# Antibody Fv edits against a bacterial DUF5678 domain-containing protein

A lone tryptophan marked this site on a bacterial DUF5678 domain-containing protein. It shared the surface with a helix bearing acidic and nonpolar side chains, a neighbouring loop and an isoleucine-rich terminal strand. All structures and binding outcomes here were computed, and none was measured.

Target sequence: MSDKLSMSQIEKNFHDEWVLIEDPETTDTLQIKSGKVLWHSKDEDEVLRKFGELSPKHSAIIYIGRIIDDKVIII

Starting Fv: VH: QVQLQESGPGLVKPSETLSLTCTVSGFLITLSYWHWVRQAPGKGLEWLGVIDNDGTTYYNTPFTSRLTISVDTSKNQFSLKLSSVTAADTAVYYCARESSHSFAHWGQGTLVTVSS VL: EIVLTQSPDFQSVTPKEKVTITCRASQSVYYFLHWYQQKPDQSPKLLIKHASTLASGIPSRFSGSGSGTDFTLTINSLEAEDAATYYCQQSFSYPYTFGQGTKLEIK

In silico complex, binder last:
């Protein structure tokens, strides 16, 4: 599990990007605490295409940035 | 290739419920956010609301008491119901897919006329 | 609710001239401001996303600039096919809102 990043590290590294996270550790309310970043892009559809290509068994796709009412897709 | 197609009755009587369906092809409905936007004849675009991948909705303020957006994942469709319609609800209704916070994919639009 | 105010409402323009359209937001929307083109009897088409990123398939004569509250859409060397109504739209917060539109006609 050497490649896992905390949410703080993800926020620092991938500002204004969509990230695909494998095996996310979540709170009881499904807030993401950590996980392995498989792909990142400013383009959500690039990340969704990579999700289809890599087919991770447990993943999340989130936007890292300042927005009101942002979205998280947990799969 | 993502395609969206609106369907439903083009004529609705005042006080009744306007009901439309958007059929999505080329994309799984559970992987995106889906919007309804309308445009009265000769007027600008008006955002109605959104449904996300888990069924959570947000409706524009004037419509919170009359609007219902729902999803049918087995048919890869999402729907709009607007109750208690008046002539002011006559418009072209569009469905749209949000990607990267913008609307790159739109349906063709369907005109709904509210008339006796 | 974030109000978007476009200027001008209407403009009649000679081909090959430069056209600018502005959009002012009532509060900051950061870069979450997008531009759409709509021709008569057609669906809106995305031109510019995130203030300045050209959407796929859009000619390079279209460009966008700005951030925060003040945004500009520019058409360099207008073509006849650019006669349309143009809308700005913010996606910073719900409810999403559109500007009132700017209609361009060809002289």

Residues were numbered sequentially along each chain, without an antibody numbering scheme. Each round was made from the running best, initially the starting Fv.

## Round 1: heavy-chain R97K/H101E, light-chain Y94H

Under these edits, predicted affinity moved sharply downward. Heavy-chain R97 had formed a salt bridge with target D45, heavy-chain H101 had rested against target W18, Y63 and I67, and light-chain Y94 against target D69. The variant could not be placed reliably, and no single edit could be blamed.

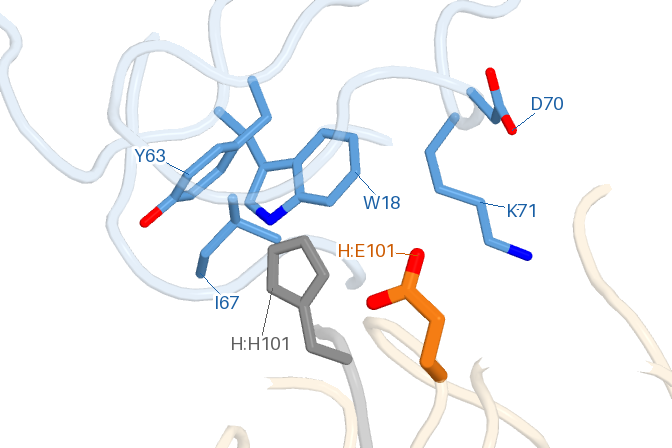
Heavy-chain H101E, old side chain gray and new orange, with target W18, Y63 and I67 in blue. In every panel, a dashed line is a polar contact in that particular model; the discussion ignores those that don't recur across predictions.

## Round 2: heavy-chain L31M/S100K, light-chain F92M

Against the running best, this trio was predicted to bind far more weakly. Heavy-chain L31 had touched target I75, heavy-chain S100 had hydrogen-bonded with target E44, and light-chain F92 had met target I68. The new pose was uncertain, leaving the loss unexplained.

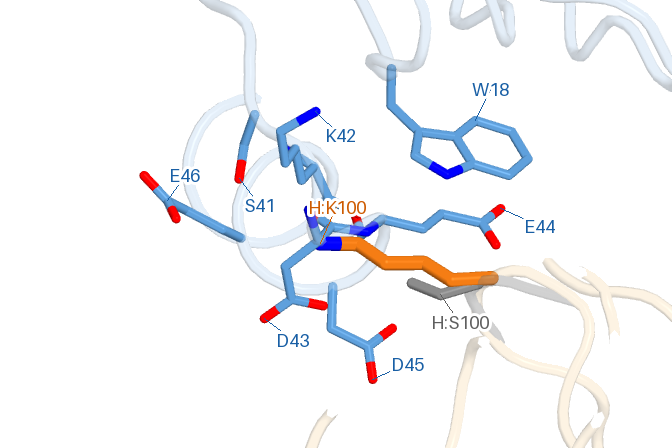
Heavy-chain S100K with target W18, D43, E44 and D45.

## Round 3: heavy-chain N53L/H101M, light-chain Y94R

In this variant, the binder's modelled hold was much weaker. Heavy-chain N53 in CDR-H2 had lain against target I73, while the other edits removed rings facing target W18 and D69. No dependable pose emerged to show what replaced those contacts.

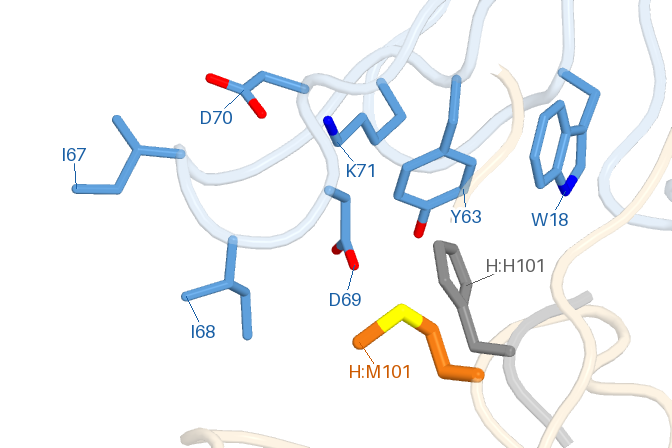
Heavy-chain H101M with target W18, Y63, I67 and K71.

## Round 4: light-chain F92Y

Under light-chain F92Y, predicted affinity moved upward, and the edit was carried forward. The CDR-L3 phenylalanine had contacted target I68. Tyrosine also reached target I67 and made a backbone-to-backbone hydrogen bond with I68, while heavy-chain H101 gained contact with target K71. Since the new bond did not involve the hydroxyl, the benefit may have come from better seating of the loop.

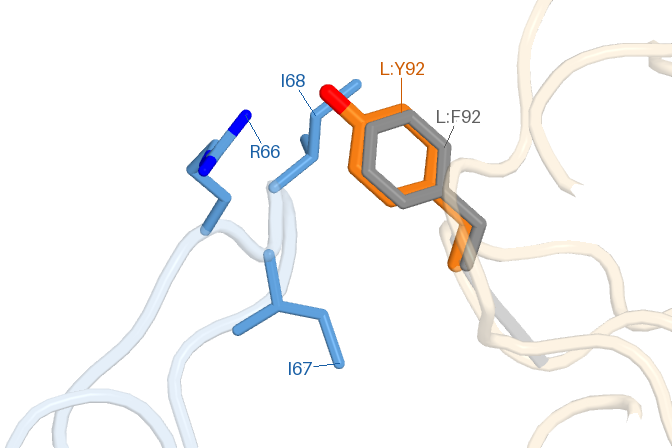
Light-chain F92Y with target R66, I67 and I68.

## Round 5: heavy-chain L31S

Heavy-chain L31S was computed to bind far more weakly than the running best. This CDR-H1 leucine had nestled against target F51 and I75, and serine gave no trustworthy pose. A small polar side chain probably could not cover that nonpolar patch.

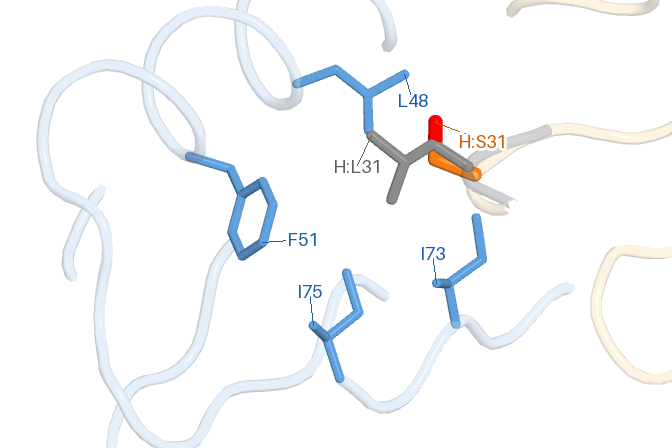
Heavy-chain L31S with target L48, F51, I73 and I75.

## Round 6: heavy-chain S99Y/H101F, light-chain Y31N

With these edits, the predicted hold was much weaker. Heavy-chain S99 had hydrogen-bonded to target D45, and light-chain Y31 to target D16 and Y63. The larger CDR-H3 side chains may have crowded the interface, but the pose was too uncertain to tell.

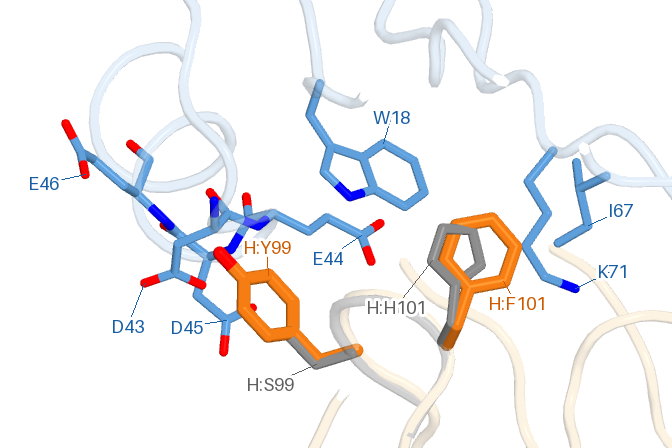
Heavy-chain S99Y/H101F with target W18, D45, I67 and K71.

## Round 7: heavy-chain N53I/R97Y, light-chain Y31W

Under this combination, computed affinity fell steeply, without a reliable pose. Tyrosine could not reproduce the salt bridge from heavy-chain R97 to target D45. The residues facing target I73 and D16 changed too, so the cause was not isolated.

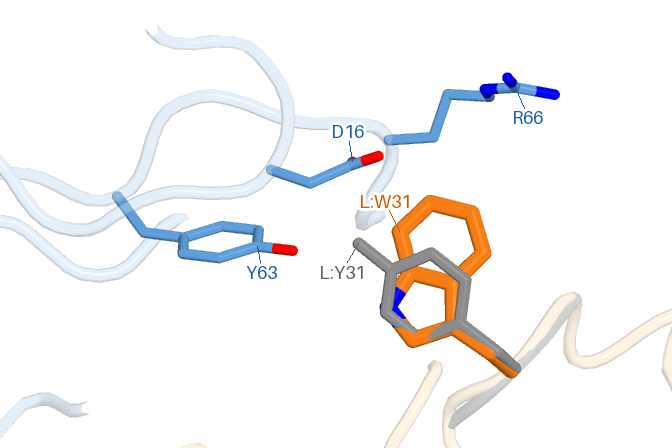
Light-chain Y31W with target D16, Y63 and R66.

## Round 8: heavy-chain R97H

Compared with the running best, heavy-chain R97H was far weaker in predicted binding. No convincing complex was obtained. Histidine is shorter than arginine and mostly uncharged, so losing the salt bridge to target D45 was a likely cause.

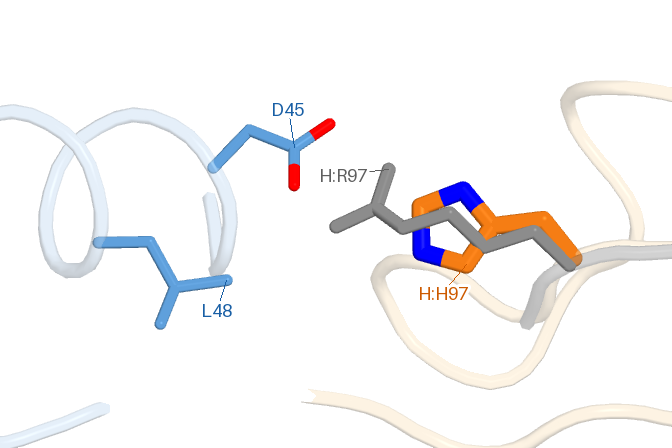
Heavy-chain R97H with target D45 and L48.

## Round 9: heavy-chain L31F, light-chain Y31H/S93F

In this variant, the modelled hold was weaker. Heavy-chain F31 still met target F51 and I75, and light-chain F93 still met target I68. However, light-chain H31 only grazed target D16 and Y63, where tyrosine had made hydrogen bonds. Backbone hydrogen bonds from light-chain Y92 and Y94 to target I68 and D69 also disappeared, suggesting a poorer light-chain fit.

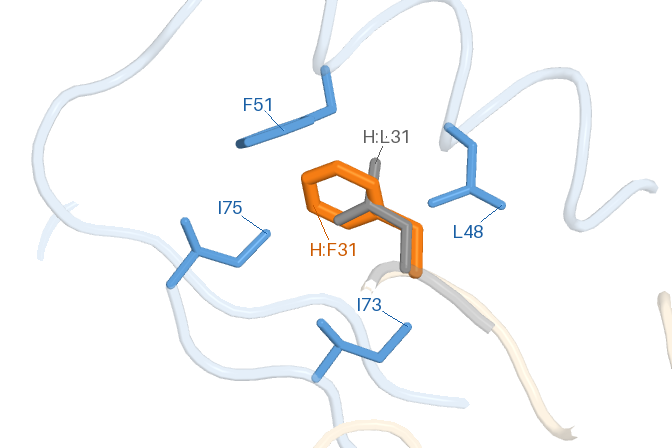
Heavy-chain L31F with target L48, F51, I73 and I75.

## Round 10: heavy-chain L31T

Under heavy-chain L31T, predicted affinity dropped sharply, and the pose became uncertain. Like serine, threonine is shorter and more polar than leucine, and probably could not replace its packing against target F51 and I75.

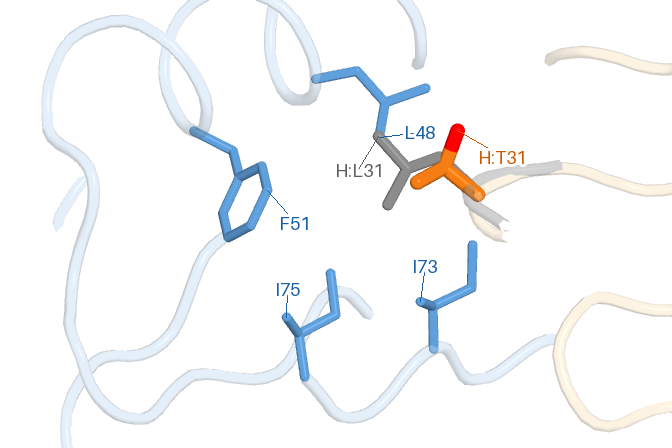
Heavy-chain L31T with target L48, F51, I73 and I75.

## Round 11: heavy-chain L31I, light-chain Y31P/S93R

Against the running best, this set was predicted to bind far more weakly. Isoleucine kept the partner of target F51 and I75 nonpolar but changed its branching. Proline removed the hydroxyl facing target D16, and arginine replaced a small neighbour of target I68. No reliable pose helped separate these effects.

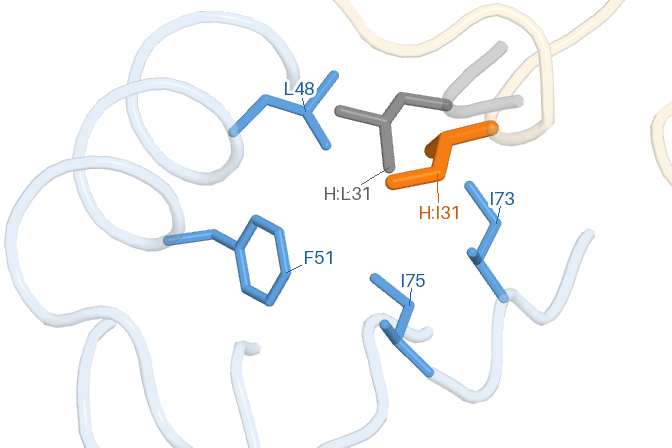
Heavy-chain L31I with target L48, F51, I73 and I75.

## Round 12: heavy-chain H101L

In the heavy-chain H101L variant, the predicted hold was much stronger, and it became the running best. Leucine touched the same target residues as histidine: W18, Y63, I67 and K71. Light-chain Y92 also gained contact with target R66. This largely nonpolar patch probably suited leucine because burying it leaves no polar side-chain atoms needing partners.

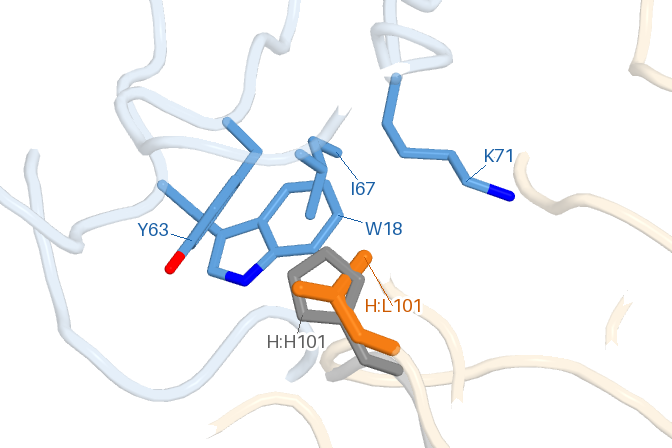
Heavy-chain H101L with target W18, Y63, I67 and K71.

## Round 13: heavy-chain S100D/L101H, light-chain Y30R

Under these edits, modelled affinity moved downward. Heavy-chain D100 kept the hydrogen bonds to target E44 and added one to W18, but brought negative charge close to target D43 and E44. Histidine at heavy-chain 101 no longer reached target I67 or K71, and heavy-chain E98 traded its K71 salt bridge for a backbone hydrogen bond. Light-chain R30 bonded to the backbone of target G65, where tyrosine had leaned on target R66. Repulsion and the lost leucine may both have contributed.

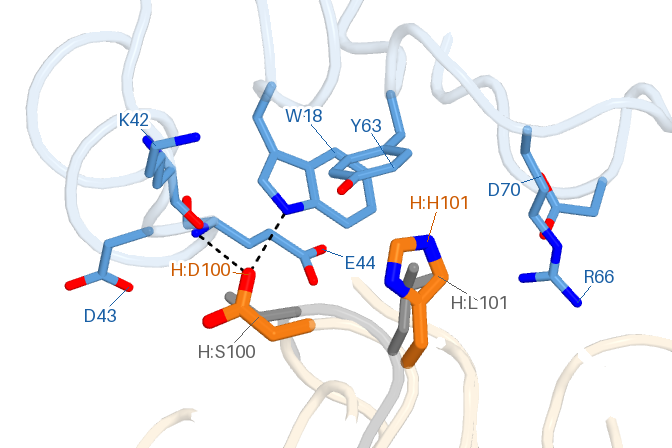
Heavy-chain S100D/L101H with target W18, D43, E44 and Y63.

## Round 14: light-chain Y31R

Light-chain Y31R and the running best were about equivalent in predicted binding, and the edit was not kept. Tyrosine had touched and hydrogen-bonded to target D16, whereas arginine found no lasting partner despite its complementary charge. The D16 contact therefore seemed dispensable.

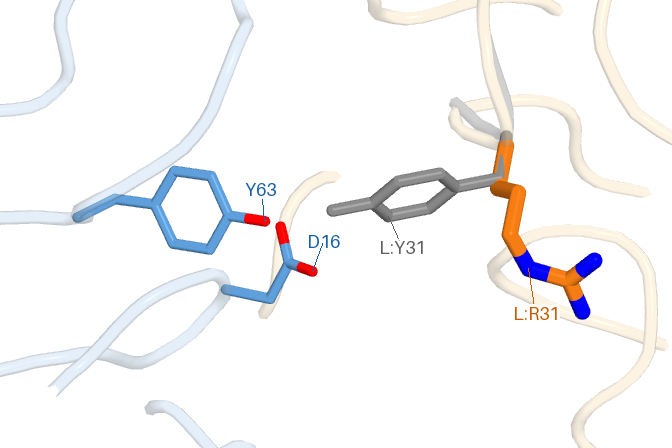
Light-chain Y31R with target D16 and Y63.

## Round 15: heavy-chain D54R, light-chain Y31D/Y92Q

In this variant, the computed hold was stronger, and all three edits were carried forward. Heavy-chain R54 reached target L30, where aspartate had made no stable contact, while light-chain D31 let go of target D16. Light-chain Q92 kept the packing and backbone bond with target I68, and exchanged ring contacts on target R66 and I67 for a hydrogen bond to the R66 backbone. Heavy-chain L31 gained target L48, and heavy-chain N53 lost target I73. No edit could be credited alone.

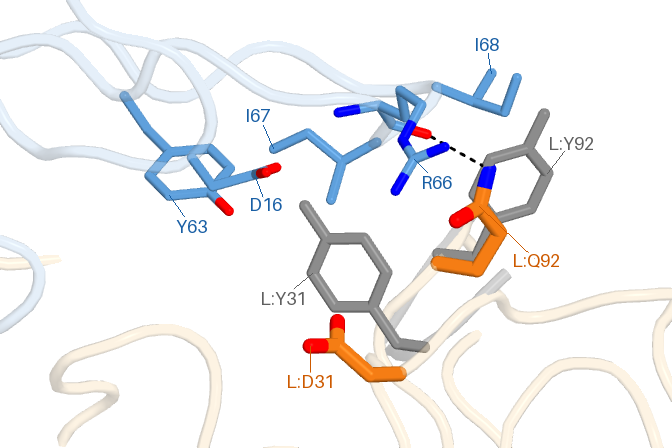
Light-chain Y31D/Y92Q with target D16, Y63, R66, I67 and I68.

## Round 16: light-chain Y94K

Under light-chain Y94K, predicted affinity moved far downward. Lysine formed a salt bridge with target D69, but lost the tyrosine's packing and backbone hydrogen bond there, along with its hydrogen bond to target K71. Heavy-chain contacts with target L48 and L30 also vanished, though heavy-chain N53 regained target I73. The charge pair apparently could not replace a ring that served two target residues.

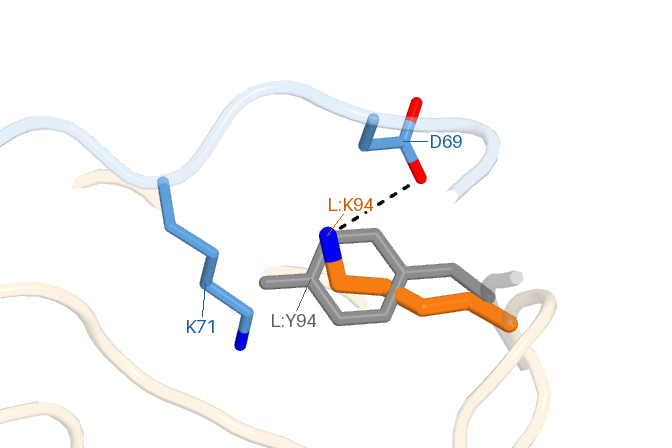
Light-chain Y94K with target D69 and K71.

## Round 17: heavy-chain S32M/S99K, light-chain Y94V

Beside the running best, this trio was modelled as a far weaker binder, with an unresolved pose. Heavy-chain S32 had only brushed target I73, but heavy-chain S99 had hydrogen-bonded to target D45, and light-chain Y94 had engaged target D69 and K71. Enlarging either serine or removing the ring could have been responsible.

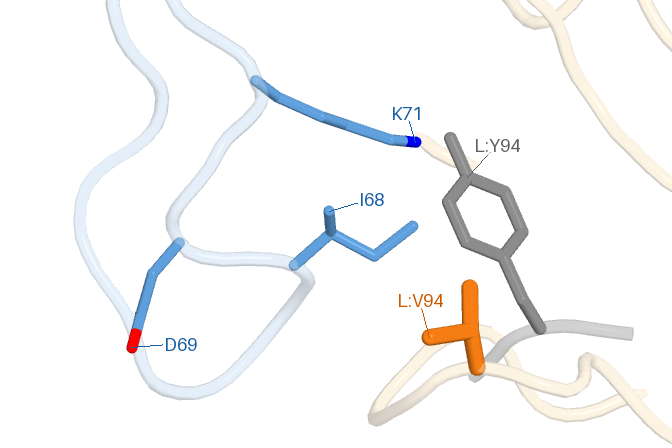
Light-chain Y94V with target I68, D69 and K71.

## Heavy-chain D54R/H101L with light-chain Y31D/F92Q

The overall best came from round 15 and was predicted to bind far more strongly than the start.

Final Fv: VH: QVQLQESGPGLVKPSETLSLTCTVSGFLITLSYWHWVRQAPGKGLEWLGVIDNRGTTYYNTPFTSRLTISVDTSKNQFSLKLSSVTAADTAVYYCARESSLSFAHWGQGTLVTVSS VL: EIVLTQSPDFQSVTPKEKVTITCRASQSVYDFLHWYQQKPDQSPKLLIKHASTLASGIPSRFSGSGSGTDFTLTINSLEAEDAATYYCQQSQSYPYTFGQGTKLEIK

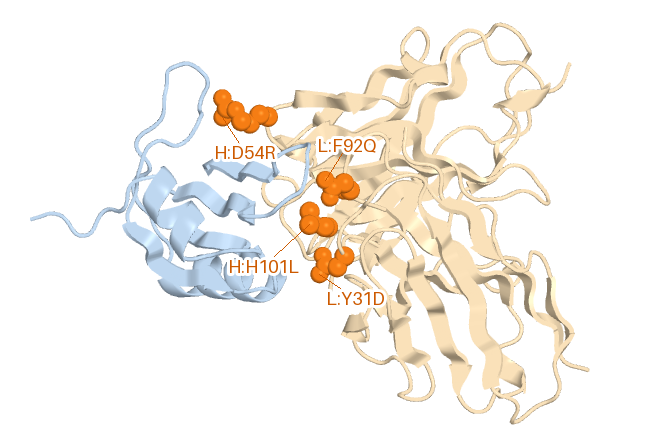
The final complex, target pale blue and binder pale orange, with side chains that differ from the start as orange spheres.

## What the predictions favored

The predictions favored leucine on two nonpolar patches: heavy-chain 101 against target W18, Y63 and I67, and heavy-chain 31 against target L48, F51 and I75. They also favored arginine at heavy-chain 97 for target D45, and tyrosine at light-chain 94 for target D69 and K71. Light-chain 92 did well as tyrosine or, alongside other edits, glutamine, both bonding to the backbone of target I68. Light-chain 31 tolerated losing its contact.

Heavy-chain E98, S99 and S100 supplied polar links to target K71, D45 and E44, though none was tested alone. The clearest things to avoid were small polar residues at heavy-chain 31, histidine at heavy-chain 97 or 101, and lysine at light-chain 94. Bulky or charged replacements for heavy-chain S99 and S100 also fared poorly, but were tried only in combination.